# Side-chain substitutions in a minibinder against a DUF1440 protein

The target is a DUF1440 domain-containing protein from Pseudoroseomonas aestuarii, and the sequence used here may represent one domain of it.

Target sequence: MRWMVAGLLGGLAGGVATSVAMKGGRQAGLLHDTLDRRGEDWLDRMAGTRRRLGEAGTTLLEQSGHGMASLAFGAGYGALRAQLPHGSPALLGTAYGAGLYAVGIAGIAPRLGITEGERRAGPALAAQRLGMHVLFGLATALVAEAAHARLSASDR

The site is a helical, largely nonpolar surface, where leucine, valine and methionine side chains lie among glycines, small polar residues and a few charges. The binder is a 67-residue minibinder with two helices.

Starting binder sequence: SELIRQYRAARAALRLVERAERRLERAGGDDDDDRRFRRFLEFRRKGAEVLIKVHEAGIRLVARALA

Predicted complex (target, then binder):
Amino acid sequence: MRWMVAGLLGGLAGGVATSVAMKGGRQAGLLHDTLDRRGEDWLDRMAGTRRRLGEAGTTLLEQSGHGMASLAFGAGYGALRAQLPHGSPALLGTAYGAGLYAVGIAGIAPRLGITEGERRAGPALAAQRLGMHVLFGLATALVAEAAHARLSASDR
Amino acid sequence: SELIRQYRAARAALRLVERAERRLERAGGDDDDDRRFRRFLEFRRKGAEVLIKVHEAGIRLVARALA
């Protein structure tokens, strides 16, 4: 129970951290393509969202989709943390973020047609995507740990 | 500040989805594309509602930490 709530709050923080990093990377000219846009483009192909909601509506759904994904993965971290022995949140978060990249971005996304695949994306974009997911996992784990400690203290 | 911006985006997304649901209901369309879009809207509505609740909880925790 408490790890699930902690994971949701951790995922919230991870989503904020990656959003800030994406803004900084775009300002430095390092990020050219976001997975949030790719995901919403895929949903548009599936559901006709741009036709029905317009460009502004689609952009808003891209932003909320980022948040929804962040909470889902944060809840996933919380569920895993509840099952694992005590360990370093930095190591668990890094491993979780790398795992999210490996399974979701390198595996599932190209099979669904969301991306062209990491080999075709090239090493620079793949590294950016991996780094953003590791950042997400690390922020999620650290904040989840702090939130869980606070939730446990409030029960005393 | 980014936390608050994401919260506002979630609330705006919920309003967008609710308006789109009402338009779809008034139009009365029931073909496969309309049913698929209705299911999509239901998913996004529920997601936005959860997002709003978690953001509110996060904002309250930050406010308490700063008090």

Binder helix 1 runs from target Leu12, Val16 and Lys23 toward target Leu53 and Leu60. Helix 2 extends from target Arg52, past Leu61 and Met68, to Leu8 and Leu9.

All structures are models, and all effects on binding are computed from them rather than measured. Each variant is compared with the parent sequence, meaning the best design up to that point.

## E2Q/R44S/H55F

Against the target, the E2Q/R44S/H55F variant is predicted to perform on par with the parent sequence. In helix 1, Gln2 keeps contact with target Val20 but lacks the salt bridge that Glu2 makes to target Lys23. In helix 2, Arg44 pairs with target Glu40, hydrogen-bonds to Ser64 and the Leu61 backbone, and rests on Leu61 and Met68, whereas Ser44 makes no stable contact. Phe55, like His55, lies against target Leu12.

Other contacts shift in both directions, with binder Ala13 reaching target Leu60 and binder Gln6 losing its hydrogen bond to target Ser19. The lost interactions may contribute little or may be offset. The parent is retained.

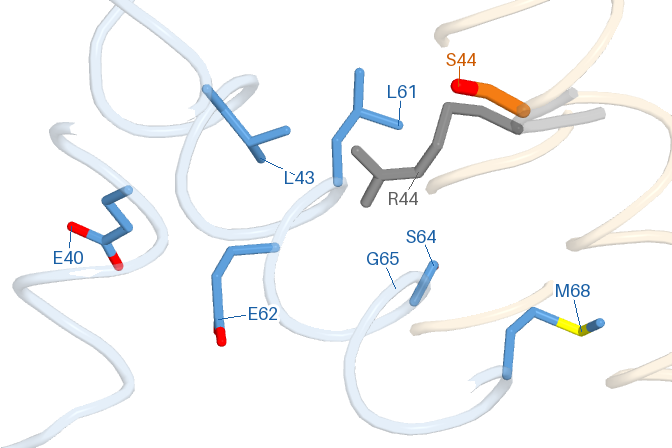
Position 44 in R44S, with the old side chain in gray, the new one in orange and target residues including Glu40, Leu61, Ser64 and Met68 in blue. Dashes in these pictures mark polar contacts in a single prediction; the text counts only contacts that most of the models share.

## A9K

With A9K swapped in, the binder is expected to bind much like the parent sequence. Ala9 in helix 1 only grazes target Leu60 and Gln63, while the longer lysine lies against Gln63 and hydrogen-bonds to it. Meanwhile, binder Arg44 loses its salt bridge to target Glu40. One polar interaction may simply replace another, and the substitution is not kept.

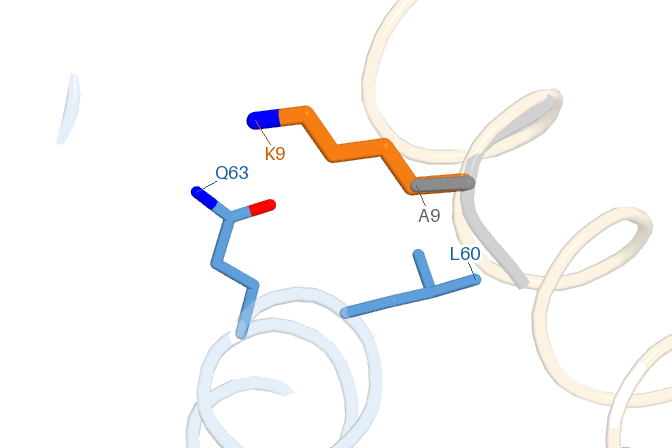
The A9K substitution beside target Leu60 and Gln63.

## H55Q

The H55Q change seems to help predicted binding. Histidine and glutamine at this helix 2 position both contact target Leu12. Elsewhere, binder Ala9 settles against target Gln63, while binder Arg44 loses its hydrogen bond to target Ser64 and binder Val54 leaves target Leu12. The flexible amide may fit more easily than the ring, but the contacts do not explain the gain. H55Q enters the parent sequence.

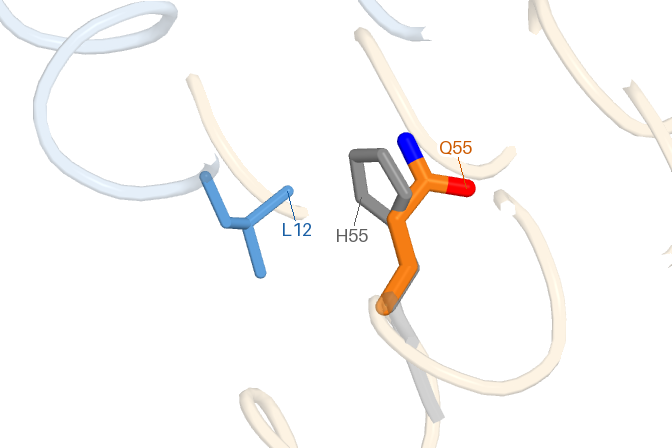
The H55Q substitution beside target Leu12.

## A48L

A48L is predicted to be neutral for binding. Ala48 in helix 2 lies just within reach of target Ser64 and Met68. Leucine makes firmer nonpolar contact with Met68, but the contact between binder Ala9 and target Gln63 disappears. The position appears to accept extra bulk without benefiting from it, so Ala48 stays.

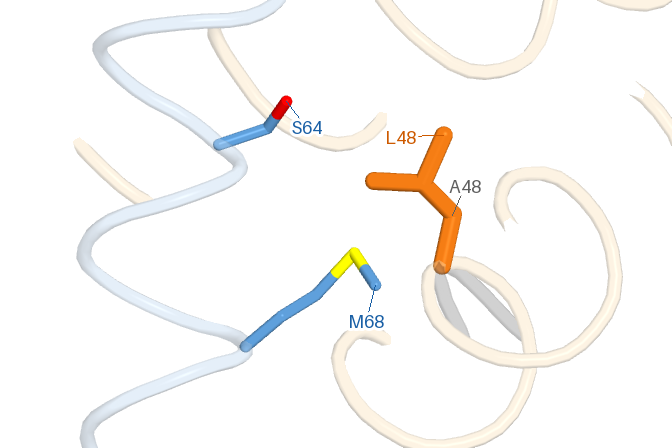
The A48L substitution with target Ser64 and Met68.

## F37S

The computed outcome of F37S for engagement of the target is a large loss. Phe37 in helix 2 covers target Arg52 and Leu53. Serine still touches Arg52 and forms hydrogen bonds to it and to the target Ala47 backbone, but no longer reaches Leu53. Binder Phe40 also loses contact with target Leu61.

Further hydrogen bonds appear, from binder Arg23 to the target Arg52 backbone and from binder Arg44 to target Ser64. Such bonds must compete with water, which may be why they fail to make up for the nonpolar surface that the ring buries. Phe37 is retained.

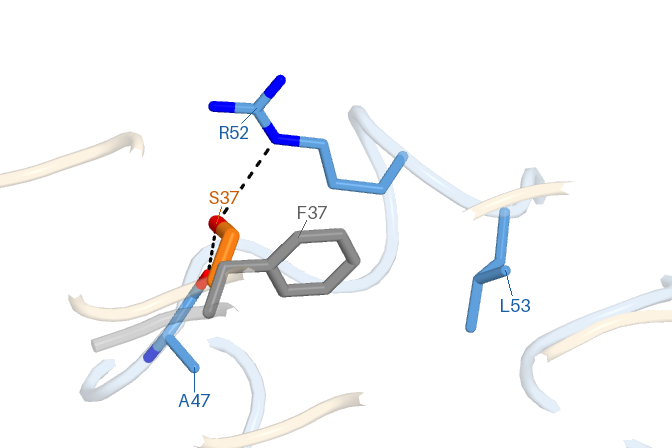
The F37S substitution with target Ala47, Arg52 and Leu53.

## F43E/L51F/V54R

The F43E/L51F/V54R variant performs far worse than the parent sequence in the predictions. In the parent, these helix 2 residues cover a mostly nonpolar patch: Phe43 meets target Met68, Leu51 meets Ser64, Gly67 and Leu71, and Val54 meets Leu8 and Leu71. The variant cannot be placed reliably on the target, so its contacts are unknown. Charges facing this patch and a bulkier ring at position 51 are plausible causes that cannot be separated. None of the substitutions is kept.

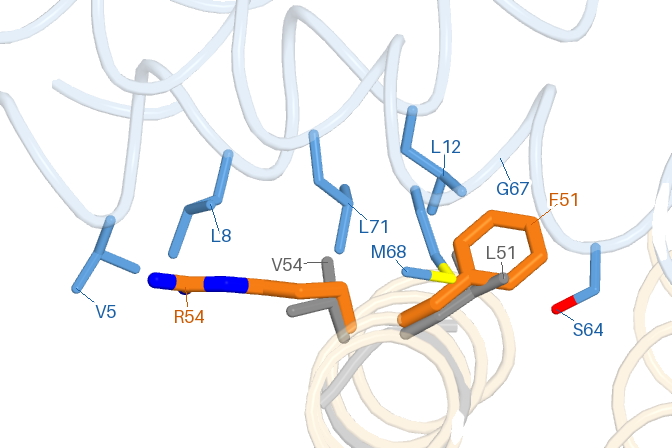
L51F and V54R overlaid on the parent's pose, with target residues including Leu8, Gly67, Met68 and Leu71.

## R5K/A13V/F40Y

Swapping in R5K/A13V/F40Y gives a binder predicted to be weaker. Arg5 in helix 1 only brushes target Gln63, whereas Lys5 sits near the like charge of target Lys23. Val13 extends the contact of Ala13 with target Leu60 to Leu61 and Ser64. In helix 2, Tyr40 keeps the contacts of Phe40 with target Thr49 and Leu61, adds Leu43 and Ala47, and hydrogen-bonds to Glu40.

Charge repulsion, crowding at position 13 or the cost of burying a hydroxyl could each outweigh the added contacts. The parent is unchanged.

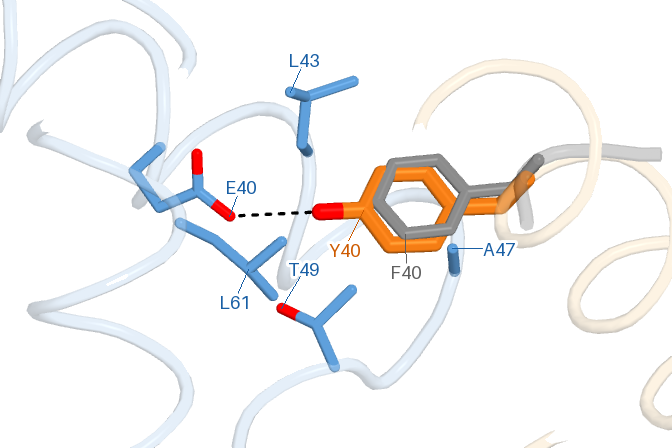
The F40Y substitution among target Glu40, Leu43, Ala47, Thr49 and Leu61.

## R44W

In the models, the R44W change seems to help. In the current parent, Arg44 of helix 2 touches target Leu61 and hydrogen-bonds to its backbone. Tryptophan spreads across target Leu43, Leu61, Gly65 and Met68 and hydrogen-bonds to Ser64, although binder Phe43 loses contact with Met68.

An indole offers a broad nonpolar face together with a hydrogen-bond donor, which plausibly suits the flat surface at a glycine with a serine next to it. Since the earlier variant containing Ser44 is neutral, the gain more likely comes from adding the ring than from removing the charge. R44W is carried forward.

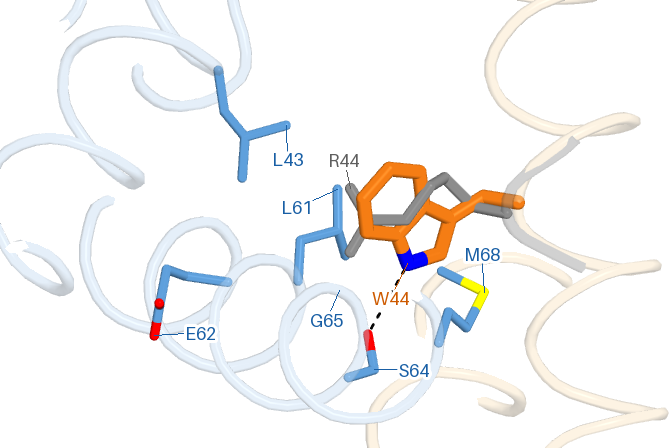
The R44W substitution with target Leu43, Leu61, Ser64, Gly65 and Met68.

## L16F/L51K/L61V

L16F/L51K/L61V is predicted to be strongly unfavorable for binding. Phe16 in helix 1 keeps the contacts of Leu16 with target Leu53 and Gly57 and adds Leu60. In helix 2, Lys51 retains target Gly67 and Met68 but loses Ser64 and Leu71, and the shorter Val61 touches target Leu151 instead of Leu9. Binder Trp44 gains a hydrogen bond to the target Leu61 backbone, but binder Glu2 and Leu3 lose some of their packing.

A charge on the nonpolar patch at position 51 is a likely liability, though its effect is not isolated. The variant is discarded.

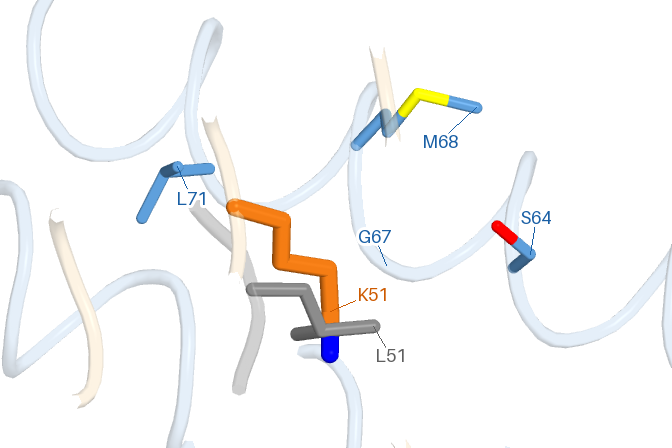
The L51K substitution with target Ser64, Gly67, Met68 and Leu71.

## A57V

For predicted engagement of the target, A57V brings essentially no change. Ala57 in helix 2 has no persistent target contact, and valine reaches only the edge of target Leu9. That contact is probably too marginal to matter, and the parent keeps Ala57.

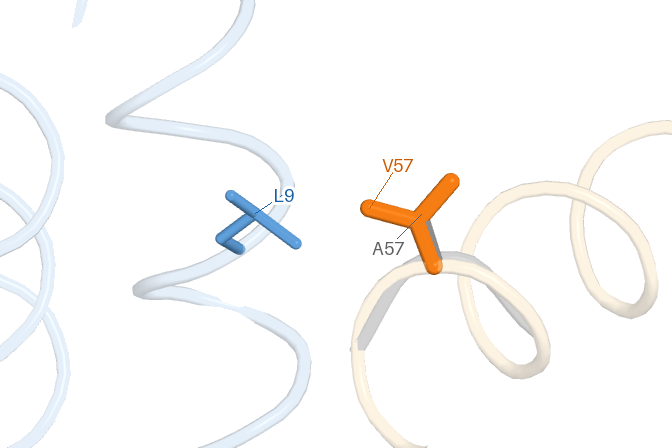
The A57V substitution near target Leu9.

## L51I

Against the target, the L51I variant is predicted to perform far worse than the parent sequence. Leu51 lies against target Ser64, Gly67, Met68 and Leu71, and isoleucine retains all of these except Ser64. The two side chains match in size and are both nonpolar, which points to shape. Isoleucine branches next to the backbone and may fit poorly against the target helix at Gly67. Leu51 stays.

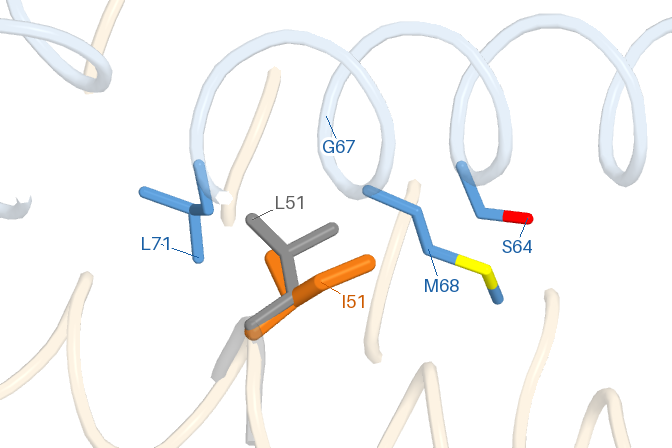
The L51I substitution facing target Ser64, Gly67, Met68 and Leu71.

## I4E/V50F/A57V

With I4E/V50F/A57V swapped in, the modelled binder ends up stronger. Position 4 in helix 1 makes no lasting target contact as either isoleucine or glutamate. In helix 2, Val50 only skims target Leu71, whereas Phe50 lies against both Leu8 and Leu71. Val57 now rests on target Leu9, which Ala57 does not reach.

The added coverage of these leucines is a plausible source of the gain. A57V alone is neutral, which suggests that at least one of the other substitutions is needed, but neither is tested separately. All three enter the parent sequence.

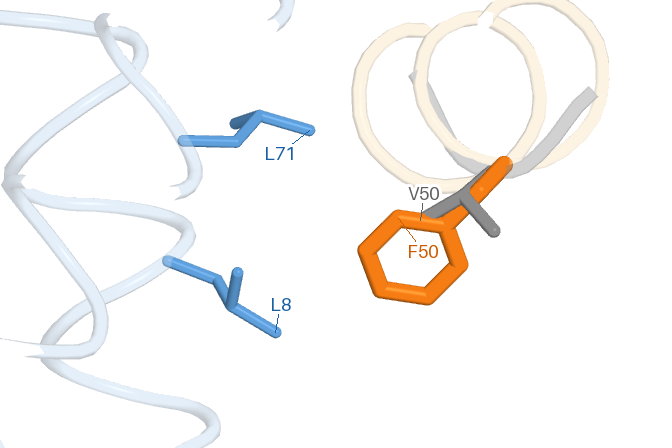
The V50F substitution with target Leu8 and Leu71.

## L3I

The L3I change seems to do nothing to predicted binding. Both side chains contact target Leu12 and Val16. This position near the start of helix 1 appears less sensitive to branching than position 51. The parent keeps Leu3.

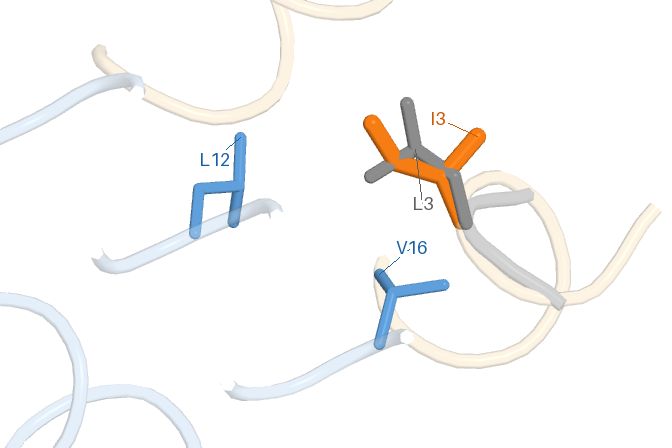
The L3I substitution with target Leu12 and Val16.

## L51I with Glu4, Phe50 and Val57

In the updated parent sequence, L51I is again computed to be strongly unfavorable for binding. This time isoleucine touches the same target residues as leucine: Ser64, Gly67, Met68 and Leu71. Loss of the Ser64 contact therefore cannot account for both results. A poorer fit or the lower helix propensity of isoleucine could, though the contacts alone show no cause. Leu51 is retained.

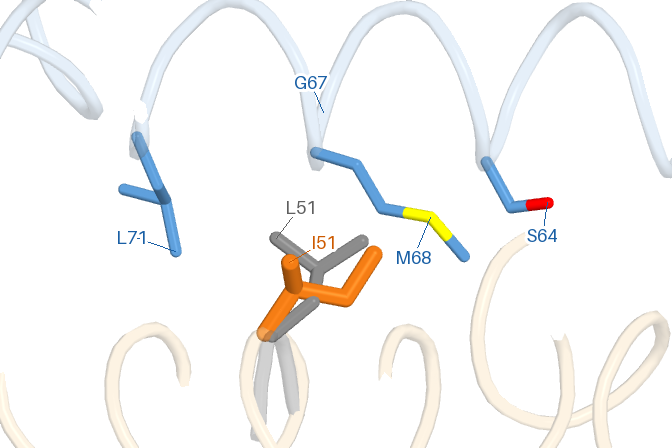
L51I in the updated parent, with target Ser64, Gly67, Met68 and Leu71.

## R23E/E25R/A67S

The predicted outcome of R23E/E25R/A67S is no appreciable change in engagement of the target. The substitutions reverse two charges in helix 1 and add a hydroxyl at the binder's C-terminus. None of these positions holds a stable target contact before or after, which probably explains the tolerance. The parent is unchanged.

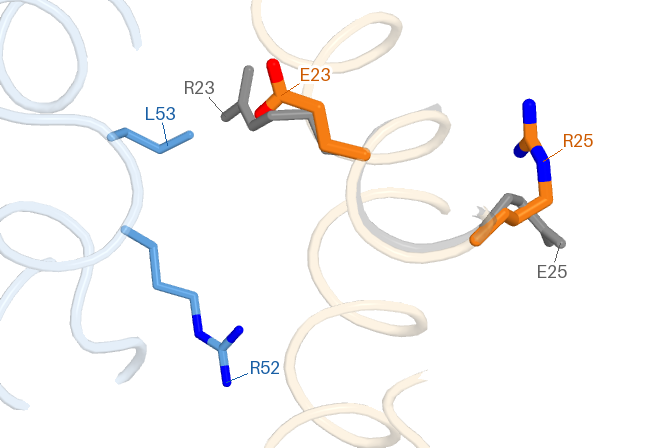
The R23E and E25R substitutions, shown with target Arg52 and Leu53.

## A67S

The A67S variant is expected to perform on par with the parent sequence. Neither alanine nor serine at this terminal loop position engages the target, in agreement with the preceding variant. The substitution is not adopted.

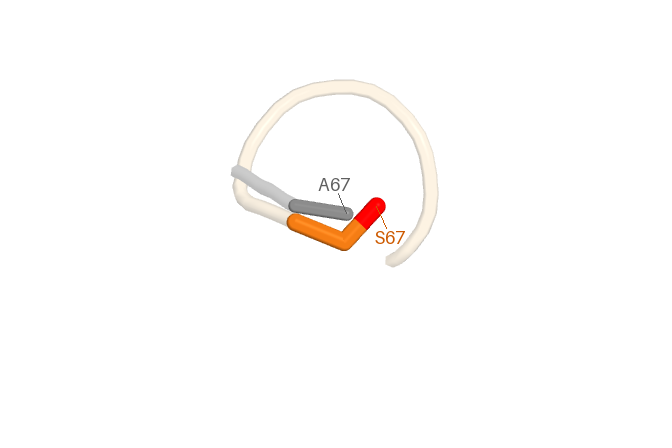
The A67S substitution, with no target residue close enough to be drawn.

## Y7H/A10S/K53A

Swapping in Y7H/A10S/K53A leaves predicted binding much like that of the parent sequence. Position 7 in helix 1 and position 53 in helix 2 have no consistent target contact in either form, and Ser10 gives up the faint contact of Ala10 with target Ser64. Binder Arg23 gains a hydrogen bond to the target Arg52 backbone without evident benefit. These positions appear peripheral, and the parent stands.

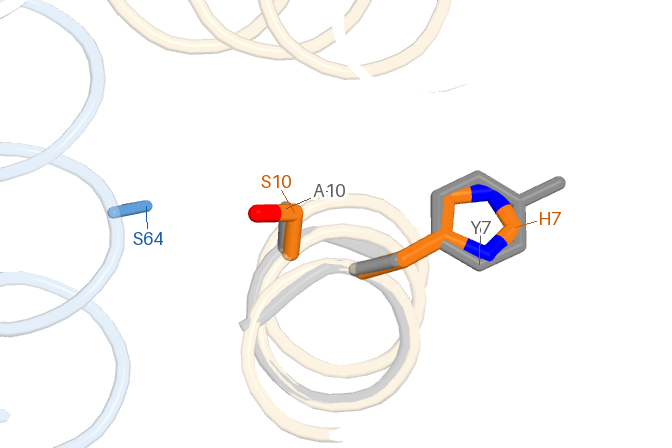
The A10S and Y7H substitutions, shown with target Ser64.

## The resulting design

The best design carries I4E/R44W/V50F/H55Q/A57V. It is predicted to bind far better than the starting design, and its interface is modelled with confidence.

Final binder sequence: SELERQYRAARAALRLVERAERRLERAGGDDDDDRRFRRFLEFWRKGAEFLIKVQEVGIRLVARALA

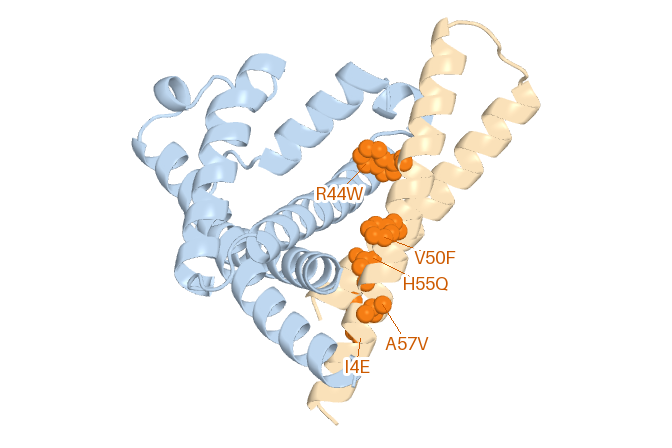
The whole final complex, with the target in pale blue, the binder in pale orange and the side chains that differ from the start as orange spheres.

## What the target wants from a binder

The predictions favor well-fitted nonpolar side chains along binder helix 2. The clearest preferences are phenylalanine at position 37 over target Arg52 and Leu53, tryptophan at 44 across target Leu61, Ser64, Gly65 and Met68, and leucine at 51 against target Gly67, Met68 and Leu71. Glutamine is favored over histidine at 55, for reasons that remain unclear.

Binder Phe40 fills the patch around target Leu43 and Ala47, while binder Phe50, Val54, Val57 and Leu61 together cover target Leu8, Leu9 and Leu71. In helix 1, Leu3 covers target Leu12 and Val16, with isoleucine tolerated, and Leu16 meets target Leu53 and Gly57. Salt bridges from binder Glu2 to target Lys23 and from binder Asp34 to target Arg52 flank the nonpolar core. The separate contributions of these residues are not established.

The predictions argue against trading the ring at position 37 for a small polar group and against replacing Leu51, even with its isomer. Charges facing the patch around target Met68 and Leu71 also look risky, although that evidence comes only from combined substitutions. Added hydrogen bonds and changes at peripheral positions bring no predicted gain by themselves.